Q: The target is an Arm DNA-binding domain-containing protein from Allomuricauda: MQKNNRLTINFFTRKHKVQSENLIIYCRITIDGERTDFSINREIKTNLWDNNRKMGKGFSSYVISLNKYLDQIYTGLHEAHRLMMAEEKLITPLSIKARFFGEDEGGKTLKQLIAYHNGTMHTSLRPGTRKNYHNT

The starting binder is a nanobody, with both chains numbered sequentially: EVQLQESGGGLVQAGGSLRLSCAASGSNFIIGFMGWYRQAPGKQREVVAVIPLLDVRKYVDSVKGRFTISRDNAKNTVYLQMNSLKPEDTAVYYCNVSLVGPGFRDEWGKGTLVTVSS

Co-folded model of the target and the binder:
């Protein structure tokens, strides 16, 4: 058994299919060569993305908010990893993602309620639904 | 719940220095992003300096070379060293931290007034 359970988190982008000036931001979770991706439901204009640092550049209100959200995702994934290691649970990209979103083990009622309020109050079922944060 | 306690504001002559501190207290929280913002009378709140988890410290151009942001993670405290202060630095300064724990949220301090006299 050669499991190191080493977590790597990378943010990356893909071009928006309709608005080619916009990038859609994804998070990649990698553990022992296996990986899974998820959208963070945020967009940024191509000229505002720093591809070397994997984050937004500049000091606009939107860029600051985006970079704060990237830090929150990074920190939350590492916390999920730390807790699951301590609990001796199976560590895979999918299990870490499930823990991060509060979708593992059905007893996470408080986390589910908070996510429900934040993400589903009527039409806002997806985290990061676009608002007036784009600088266009 | 998390509470932020700012300190270090006050009245200072132009060219002087102040050091702001913002300590986070409470239970069951993890701090990621930390930053300082300011709001001058009649203006919108603006970012001054940030210290992200994943990147180097960043400053608004008007304070580069004069202000230094730092953090002490063991004390859950963020600092802003303000040197060579100018009258245009007069504002209420607010700290802001991002939290990871039950939900994803950020918290704001109540603000500390900095007045720079000419």
């Amino acid at each position: 058994m050669q499991k190191n359970n080493r977590l790597t988190i990378n943010f990356f982008t893909r071009k928006h299919k309709v608005q080619s000036e916009n990038l859609i931001i994804y998070c990649r979770i990698t553990i022992d060569g296996e990986r899974t991706d998820f959208s963070i439901n945020r967009e940024i204009k191509t000229n505002l993305w720093d591809n070397n640092r994997k984050m937004g550049k500049g000091f606009s209100s939107y860029v600051i908010s985006l970079n704060k959200y990237l830090d929150q995702i990074y920190t939350g994934l590492h916390e999920a990893h730390r807790l699951m290691m301590a609990e001796e649970k199976l560590i895979t990209p999918l299990s870490i993602k499930a823990r991060f979103f509060g979708e593992d083990e059905g007893g996470k009622t408080l986390k589910q309620l908070i996510a429900y309020h934040n993400g589903t109050m009527h039409t806002s079922l997806r985290p990061g639904t676009r608002k007036n944060y784009h600088n266009t | 719940e998390v509470q932020l306690q700012e300190s270090g504001g006050g009245l200072v002559q132009a060219g002087g220095s102040l050091r702001l501190s913002c300590a986070a207290s409470g239970s069951n929280f993890i701090i990621g992003f930390m930053g300082w913002y300011r709001q001058a009378p009649g203006k919108q709140r603006e970012v001054v300096a940030v210290i992200p988890l994943l990147d180097v410290r960043k400053y608004v151009d008007s304070v580069k070379g004069r202000f230094t942001i730092s953090r002490d993670n063991a004390k859950n405290t963020v600092y802003l060293q303000m040197n060579s202060l100018k009258p245009e630095d007069t504002a209420v300064y607010y700290c802001n931290v991002s939290l990871v724990g039950p939900g994803f949220r950020d918290e704001w301090g109540k603000g500390t007034l900095v007045t720079v006299s000419s």

A: Every structure and effect on binding here comes from computation, not experiment.

Q: The first round puts G32R in the binder's CDR1 and D55F in CDR2. The starting design has no reliable pose, so the old contacts are unknown. Should I worry about these wrecking binding?

A: Yes, binding is predicted to worsen. The variant cannot be placed reliably either, so no contact explains it. The start remains the running best.

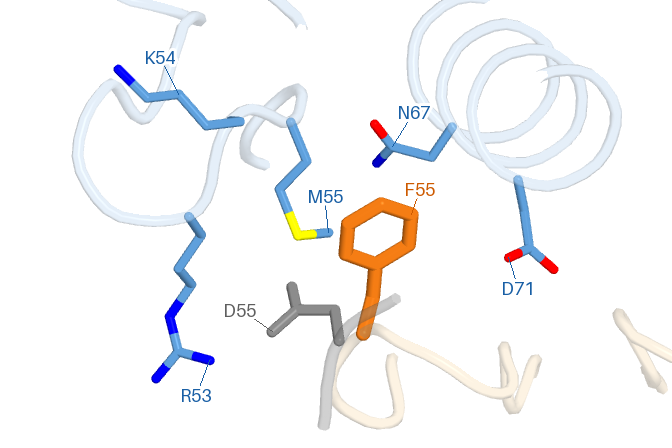
Binder D55F with target Met55, Asn67 and Asp71; close-ups show old side chains in gray, new ones in orange and target residues in blue. Only one of the repeated predictions is pictured each time, with dashes for its possible hydrogen bonds; the discussion ignores those that don't recur across predictions.

Q: Are F33W in CDR1 and P52K in CDR2, also without known contacts, likely to reinforce the interaction?

A: No, they are predicted to undermine it. The pose stays uncertain, and both are dropped.

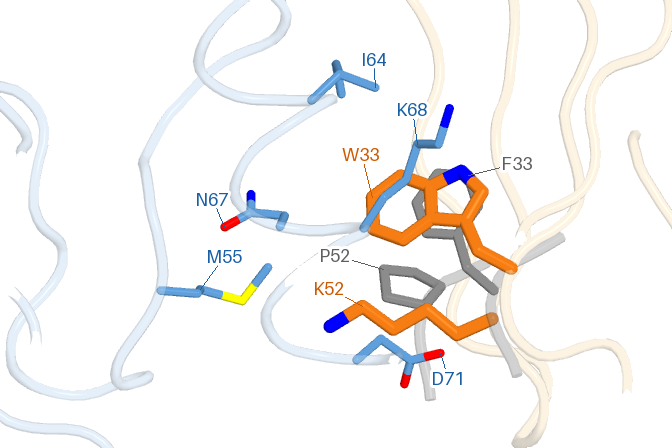
Binder F33W and P52K with target Ile64, Lys68 and Asp71.

Q: What is the net effect of F33V with D55Y, at two of those same positions?

A: Essentially none is predicted. There is still no dependable pose, and neither is kept.

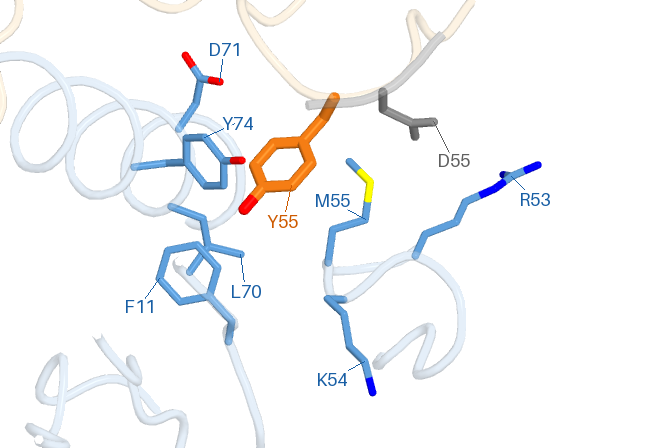
Binder D55Y with target Phe11, Leu70 and Tyr74.

Q: Should I expect R105L and D106R, in the still unplaced CDR3, to leave binding intact or change it?

A: Change it, for the predicted worse. With no trustworthy pose, the cause is unclear. Both are discarded.

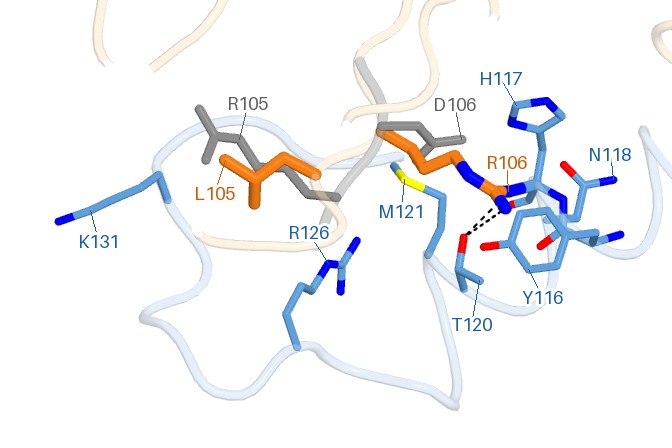
Binder R105L and D106R with target Tyr116, Met121 and Arg126, the old binder overlaid on the new pose.

Q: Could F33Y with S98N in CDR3 do harm? Their old partners are unknown too.

A: Yes, predicted binding weakens, again without a pose to interpret. The start stands.

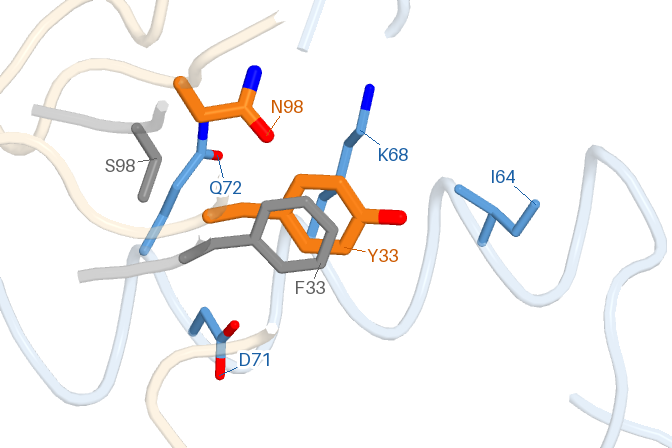
Binder F33Y and S98N with target Lys68, Asp71 and Gln72.

Q: Might P52G and L54Y, at CDR2 positions with no established contacts, strengthen the interaction?

A: Yes, greatly, in the prediction, and this becomes the running best. A credible pose appears, with binder Tyr54 against target Tyr74 and binder Gly52 grazing target Asp71. Glycine may free the loop while tyrosine supplies a broad aromatic surface, but their contributions cannot be separated.

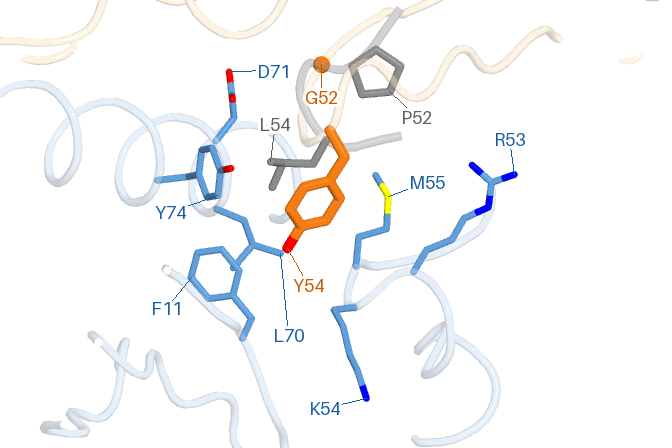
Binder P52G and L54Y with target Phe11, Asp71 and Tyr74.

Q: Binder Gly32 brushes target Asp71, and binder Phe104 rests on target Gln72, Leu113 and Tyr116. What do G32T and F104G do overall?

A: They bring a large predicted loss and are dropped. The pose becomes unreliable again. Removing the phenylalanine ring plausibly costs important packing, though it is not tested alone.

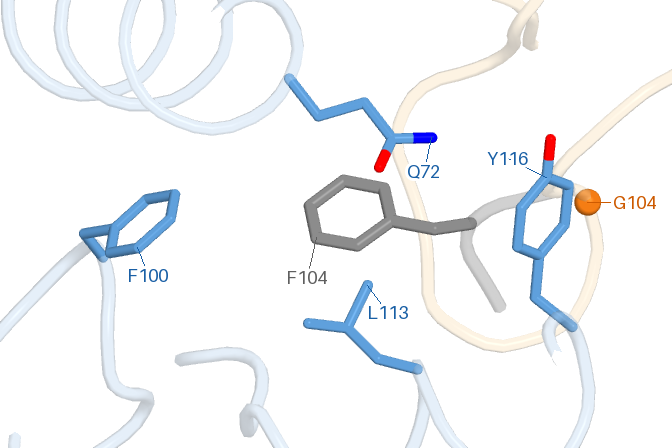
Binder F104G with target Gln72, Leu113 and Tyr116, the variant overlaid on the earlier pose.

Q: Binder Gly52 only skims target Asp71, and binder Gly103 has no stable partner. Will G52R and G103W change binding?

A: Yes, it is predicted to get much worse, so neither stays. Binder Arg52 forms a salt bridge with target Asp71, and binder Trp103 reaches target Phe101. However, the pose shifts, losing packing on target Phe11, Phe59 and Asn67. The added bulk may displace more than it gains.

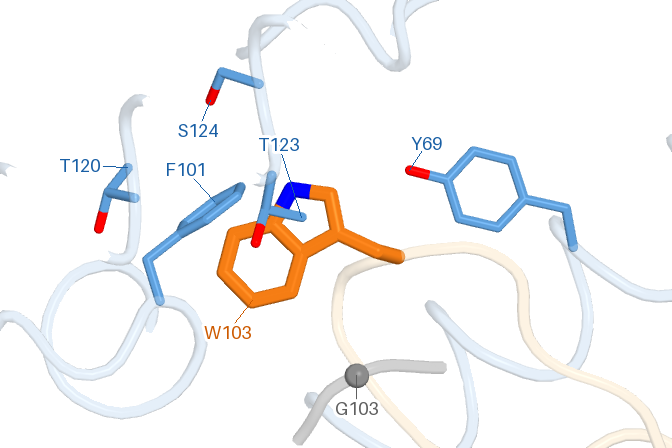
Binder G103W with target Tyr69 and Phe101, the old binder overlaid on the new pose.

Q: Binder Tyr59, in CDR2, lightly touches target Phe59, while binder Gly103 is still free. Are Y59F and G103I cause for concern?

A: Yes, modelled binding declines, and both are set aside. The new phenylalanine still makes only glancing contact, as does the isoleucine with target Gln112. Binder Tyr54 gains contacts, but binder Val50 and Leu53 lose hydrophobic packing, which may outweigh that.

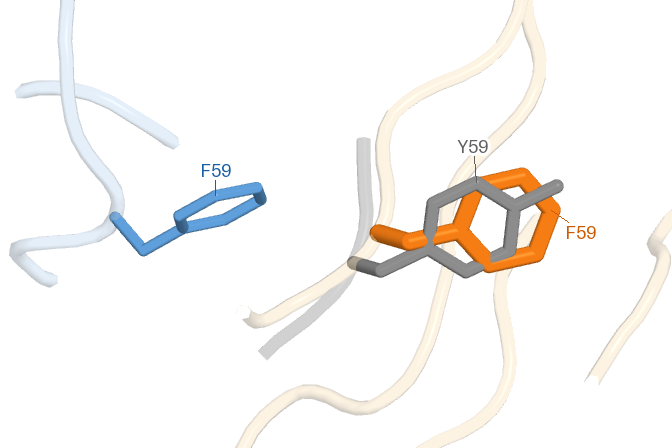
Binder Y59F with target Phe59.

Q: Binder Lys58, in CDR2, lies against target Met55 and Phe59 and hydrogen bonds to the target's Gly56 backbone. Binder Gly101, in CDR3, has no lasting contact. Are K58R and G101S likely to reinforce binding?

A: Yes, a gain is predicted, and both carry forward. Binder Arg58 bonds to the backbones of target Gly56 and Gly58, and binder Val60 joins it on target Phe59. Arginine's extra hydrogen bond donors probably suit this loop, despite the like charge of target Arg53 nearby. Binder Ser101 finds no steady partner, though an indirect effect is possible.

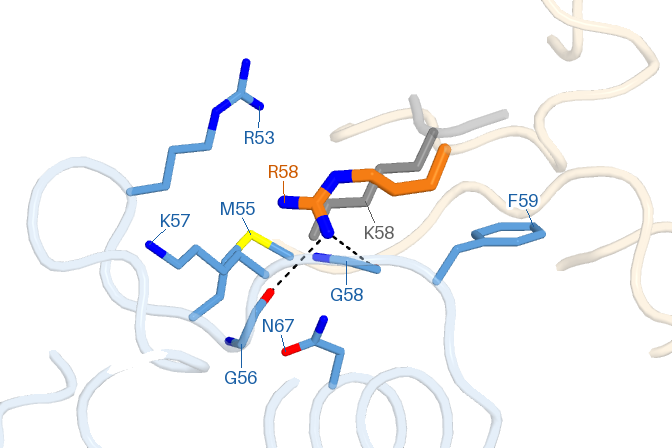
Binder K58R with target Arg53, Gly56, Gly58 and Phe59.

Q: Neither Asp55 nor Arg57 in the binder's CDR2 holds the target steadily. What is the net result of D55T and R57E?

A: A predicted gain, giving a new running best. The pose shifts, and binder Thr55 nestles against target Met55, Asn67 and Asp71, hydrogen bonding to the last through both backbone and side chain. A neutral hydroxyl probably suits that acidic neighbour better than another carboxylate. Binder Glu57 stays unengaged, so its share is unknown.

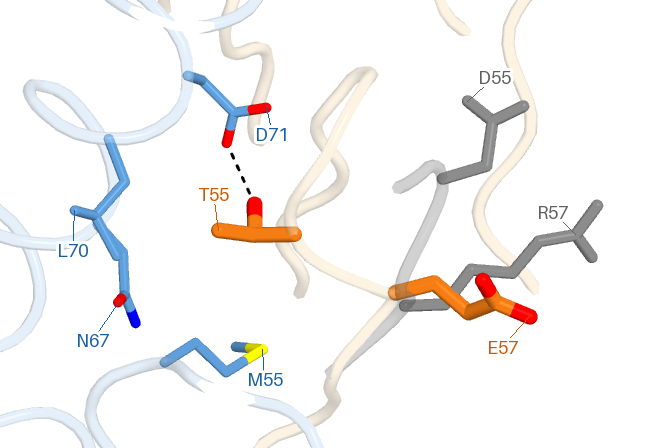
Binder D55T and R57E with target Met55, Asn67 and Asp71, the old binder overlaid on the new pose.

Q: Binder Tyr54 now contacts target Phe11, Lys54, Leu70 and Tyr74, with hydrogen bonds to target Arg53, Lys54 and Asp71. Binder Leu99, in CDR3, grazes target Gln72. Do Y54R and L99T leave binding intact?

A: No, predicted binding falls sharply, and both are rejected. Binder Arg54 keeps several contacts but loses target Leu70 and the bond to target Asp71. Binder Thr99 adds a backbone bond to target Gln72. A flexible, charged chain may fill this partly hydrophobic site less well than a ring.

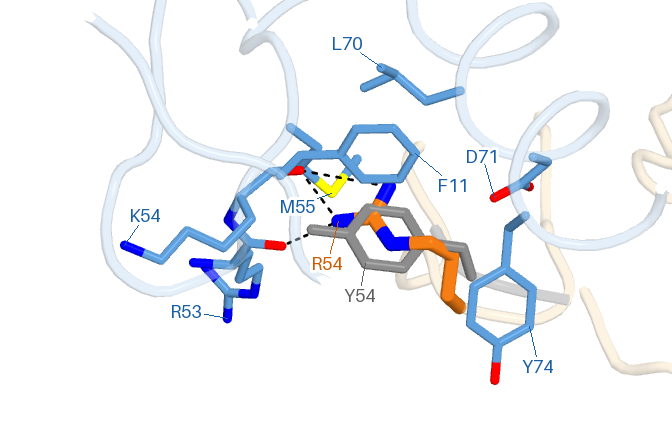
Binder Y54R with target Phe11, Leu70, Asp71 and Tyr74.

Q: Binder Gly32 just reaches target Asp71 and Thr75. Binder Leu53, in CDR2, sits on target Tyr74 and Thr75, its backbone bonded to target Asp71. Might G32T and L53S spoil things?

A: No, they are predicted to enhance binding, and both are kept. Binder Thr32 fits against target Asp71, Gln72 and Thr75, while binder Ser53 adds hydrogen bonds to target Thr75 and the Asp71 backbone. Small hydroxyl side chains seem to suit this polar helix face. That also points toward F104G as the earlier problem, although the surrounding sequence has changed.

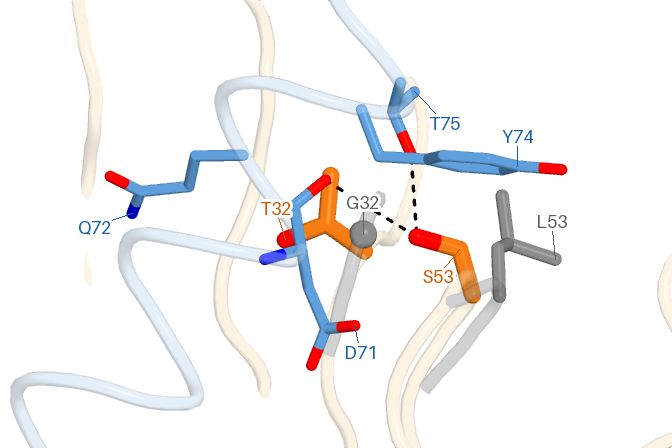
Binder G32T and L53S with target Asp71, Gln72 and Thr75.

Q: Binder Thr55 bonds to target Asp71 and touches target Met55, Asn67 and Leu70. Binder Val100, in CDR3, leans on target Gln72 and Thr75. Would T55E and V100N tighten the interaction?

A: No, they are predicted to weaken it severely, and neither is retained. Binder Asn100 hydrogen bonds to target Gln72 but leaves target Thr75. Binder Glu55 has no stable contact, like the original aspartate, suggesting repulsion from target Asp71.

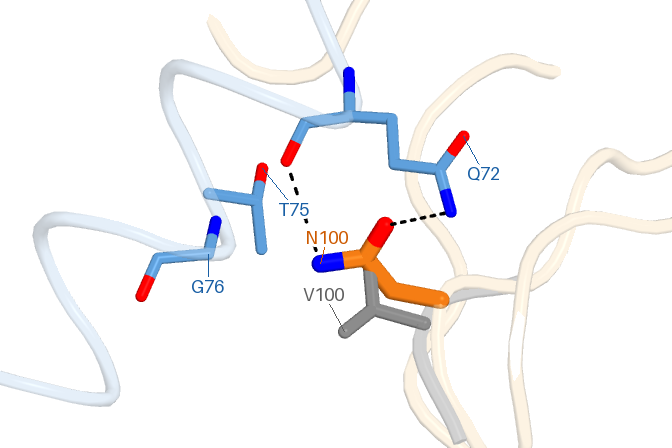
Binder V100N with target Gln72, Thr75 and Gly76.

Q: In CDR3, binder Pro102 has no regular partner and binder Asp106 forms a salt bridge with target Lys68. What is the balance for P102G and D106E?

A: No real change is predicted, so the running best stays. Binder Glu106 preserves the bridge and binder Gly102 remains free. The charge probably matters more here than side chain length.

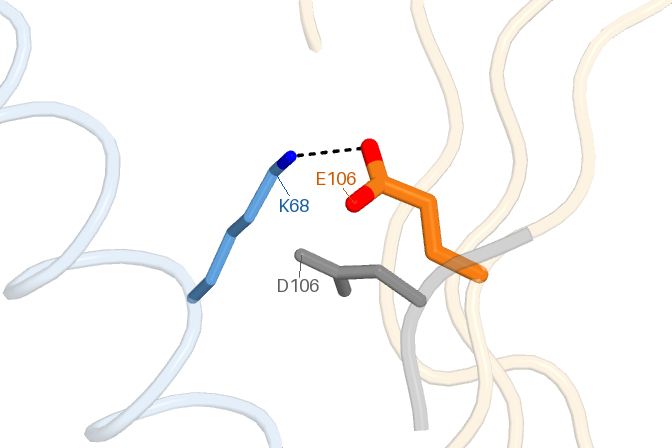
Binder D106E with target Lys68.

Q: Binder Tyr54 still spans the site around target Phe11, Leu70 and Tyr74, while binder Ser98 brushes target Lys68 and Gln72. Should Y54T and S98D alter binding?

A: Yes, much for the worse, by prediction, and both are dropped. Binder Asp98 gains a salt bridge with target Lys68, but binder Thr54 touches only target Tyr74, and binder Ser53 loses its bond to target Thr75. Threonine is probably too short to replace the ring.

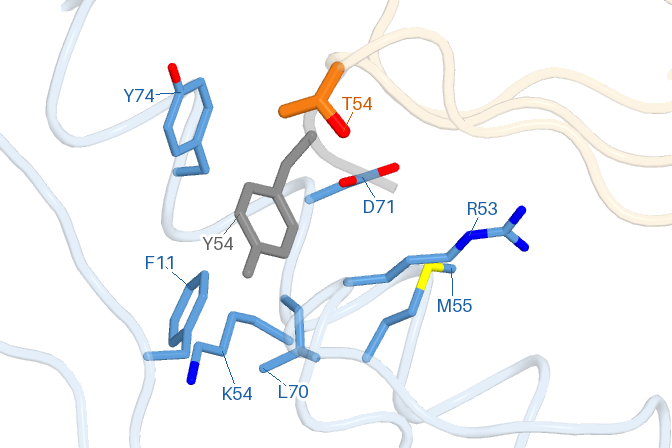
Binder Y54T with target Phe11, Leu70 and Tyr74.

Q: Which design comes out best overall?

A: The one from round thirteen, carrying G32T, P52G, L53S, L54Y, D55T, R57E, K58R and G101S. It has a confidently modelled interface and far better predicted binding than the start: EVQLQESGGGLVQAGGSLRLSCAASGSNFIITFMGWYRQAPGKQREVVAVIGSYTVERYVDSVKGRFTISRDNAKNTVYLQMNSLKPEDTAVYYCNVSLVSPGFRDEWGKGTLVTVSS

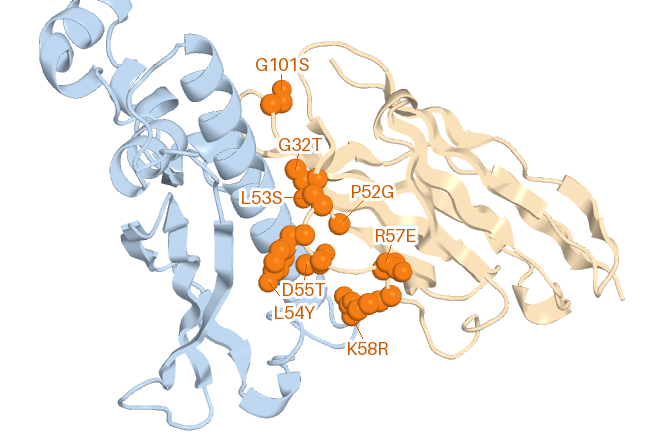
The final complex, with the target pale blue, the binder pale orange and side chains that differ from the start as orange spheres.

Q: What does this target want from a binder?

A: The predictions favor a CDR2 fitted around target Asp71, though paired substitutions make each position's role an inference. They favor tyrosine at binder position 54, against target Phe11, Leu70 and Tyr74, and small hydroxyl side chains at binder positions 32, 53 and 55, along the helix bearing Asp71 and Thr75. Binder Arg58 suits the backbone of the target loop near Phe59. In CDR3, binder Val100 and Phe104 cover target Gln72, and either acid at binder position 106 pairs with target Lys68.

The predictions argue against replacing binder Tyr54 with something short or charged, putting an acid at binder position 55, stripping the ring from 104, or adding bulk at 52 and 103. A new salt bridge does not appear to repay lost packing.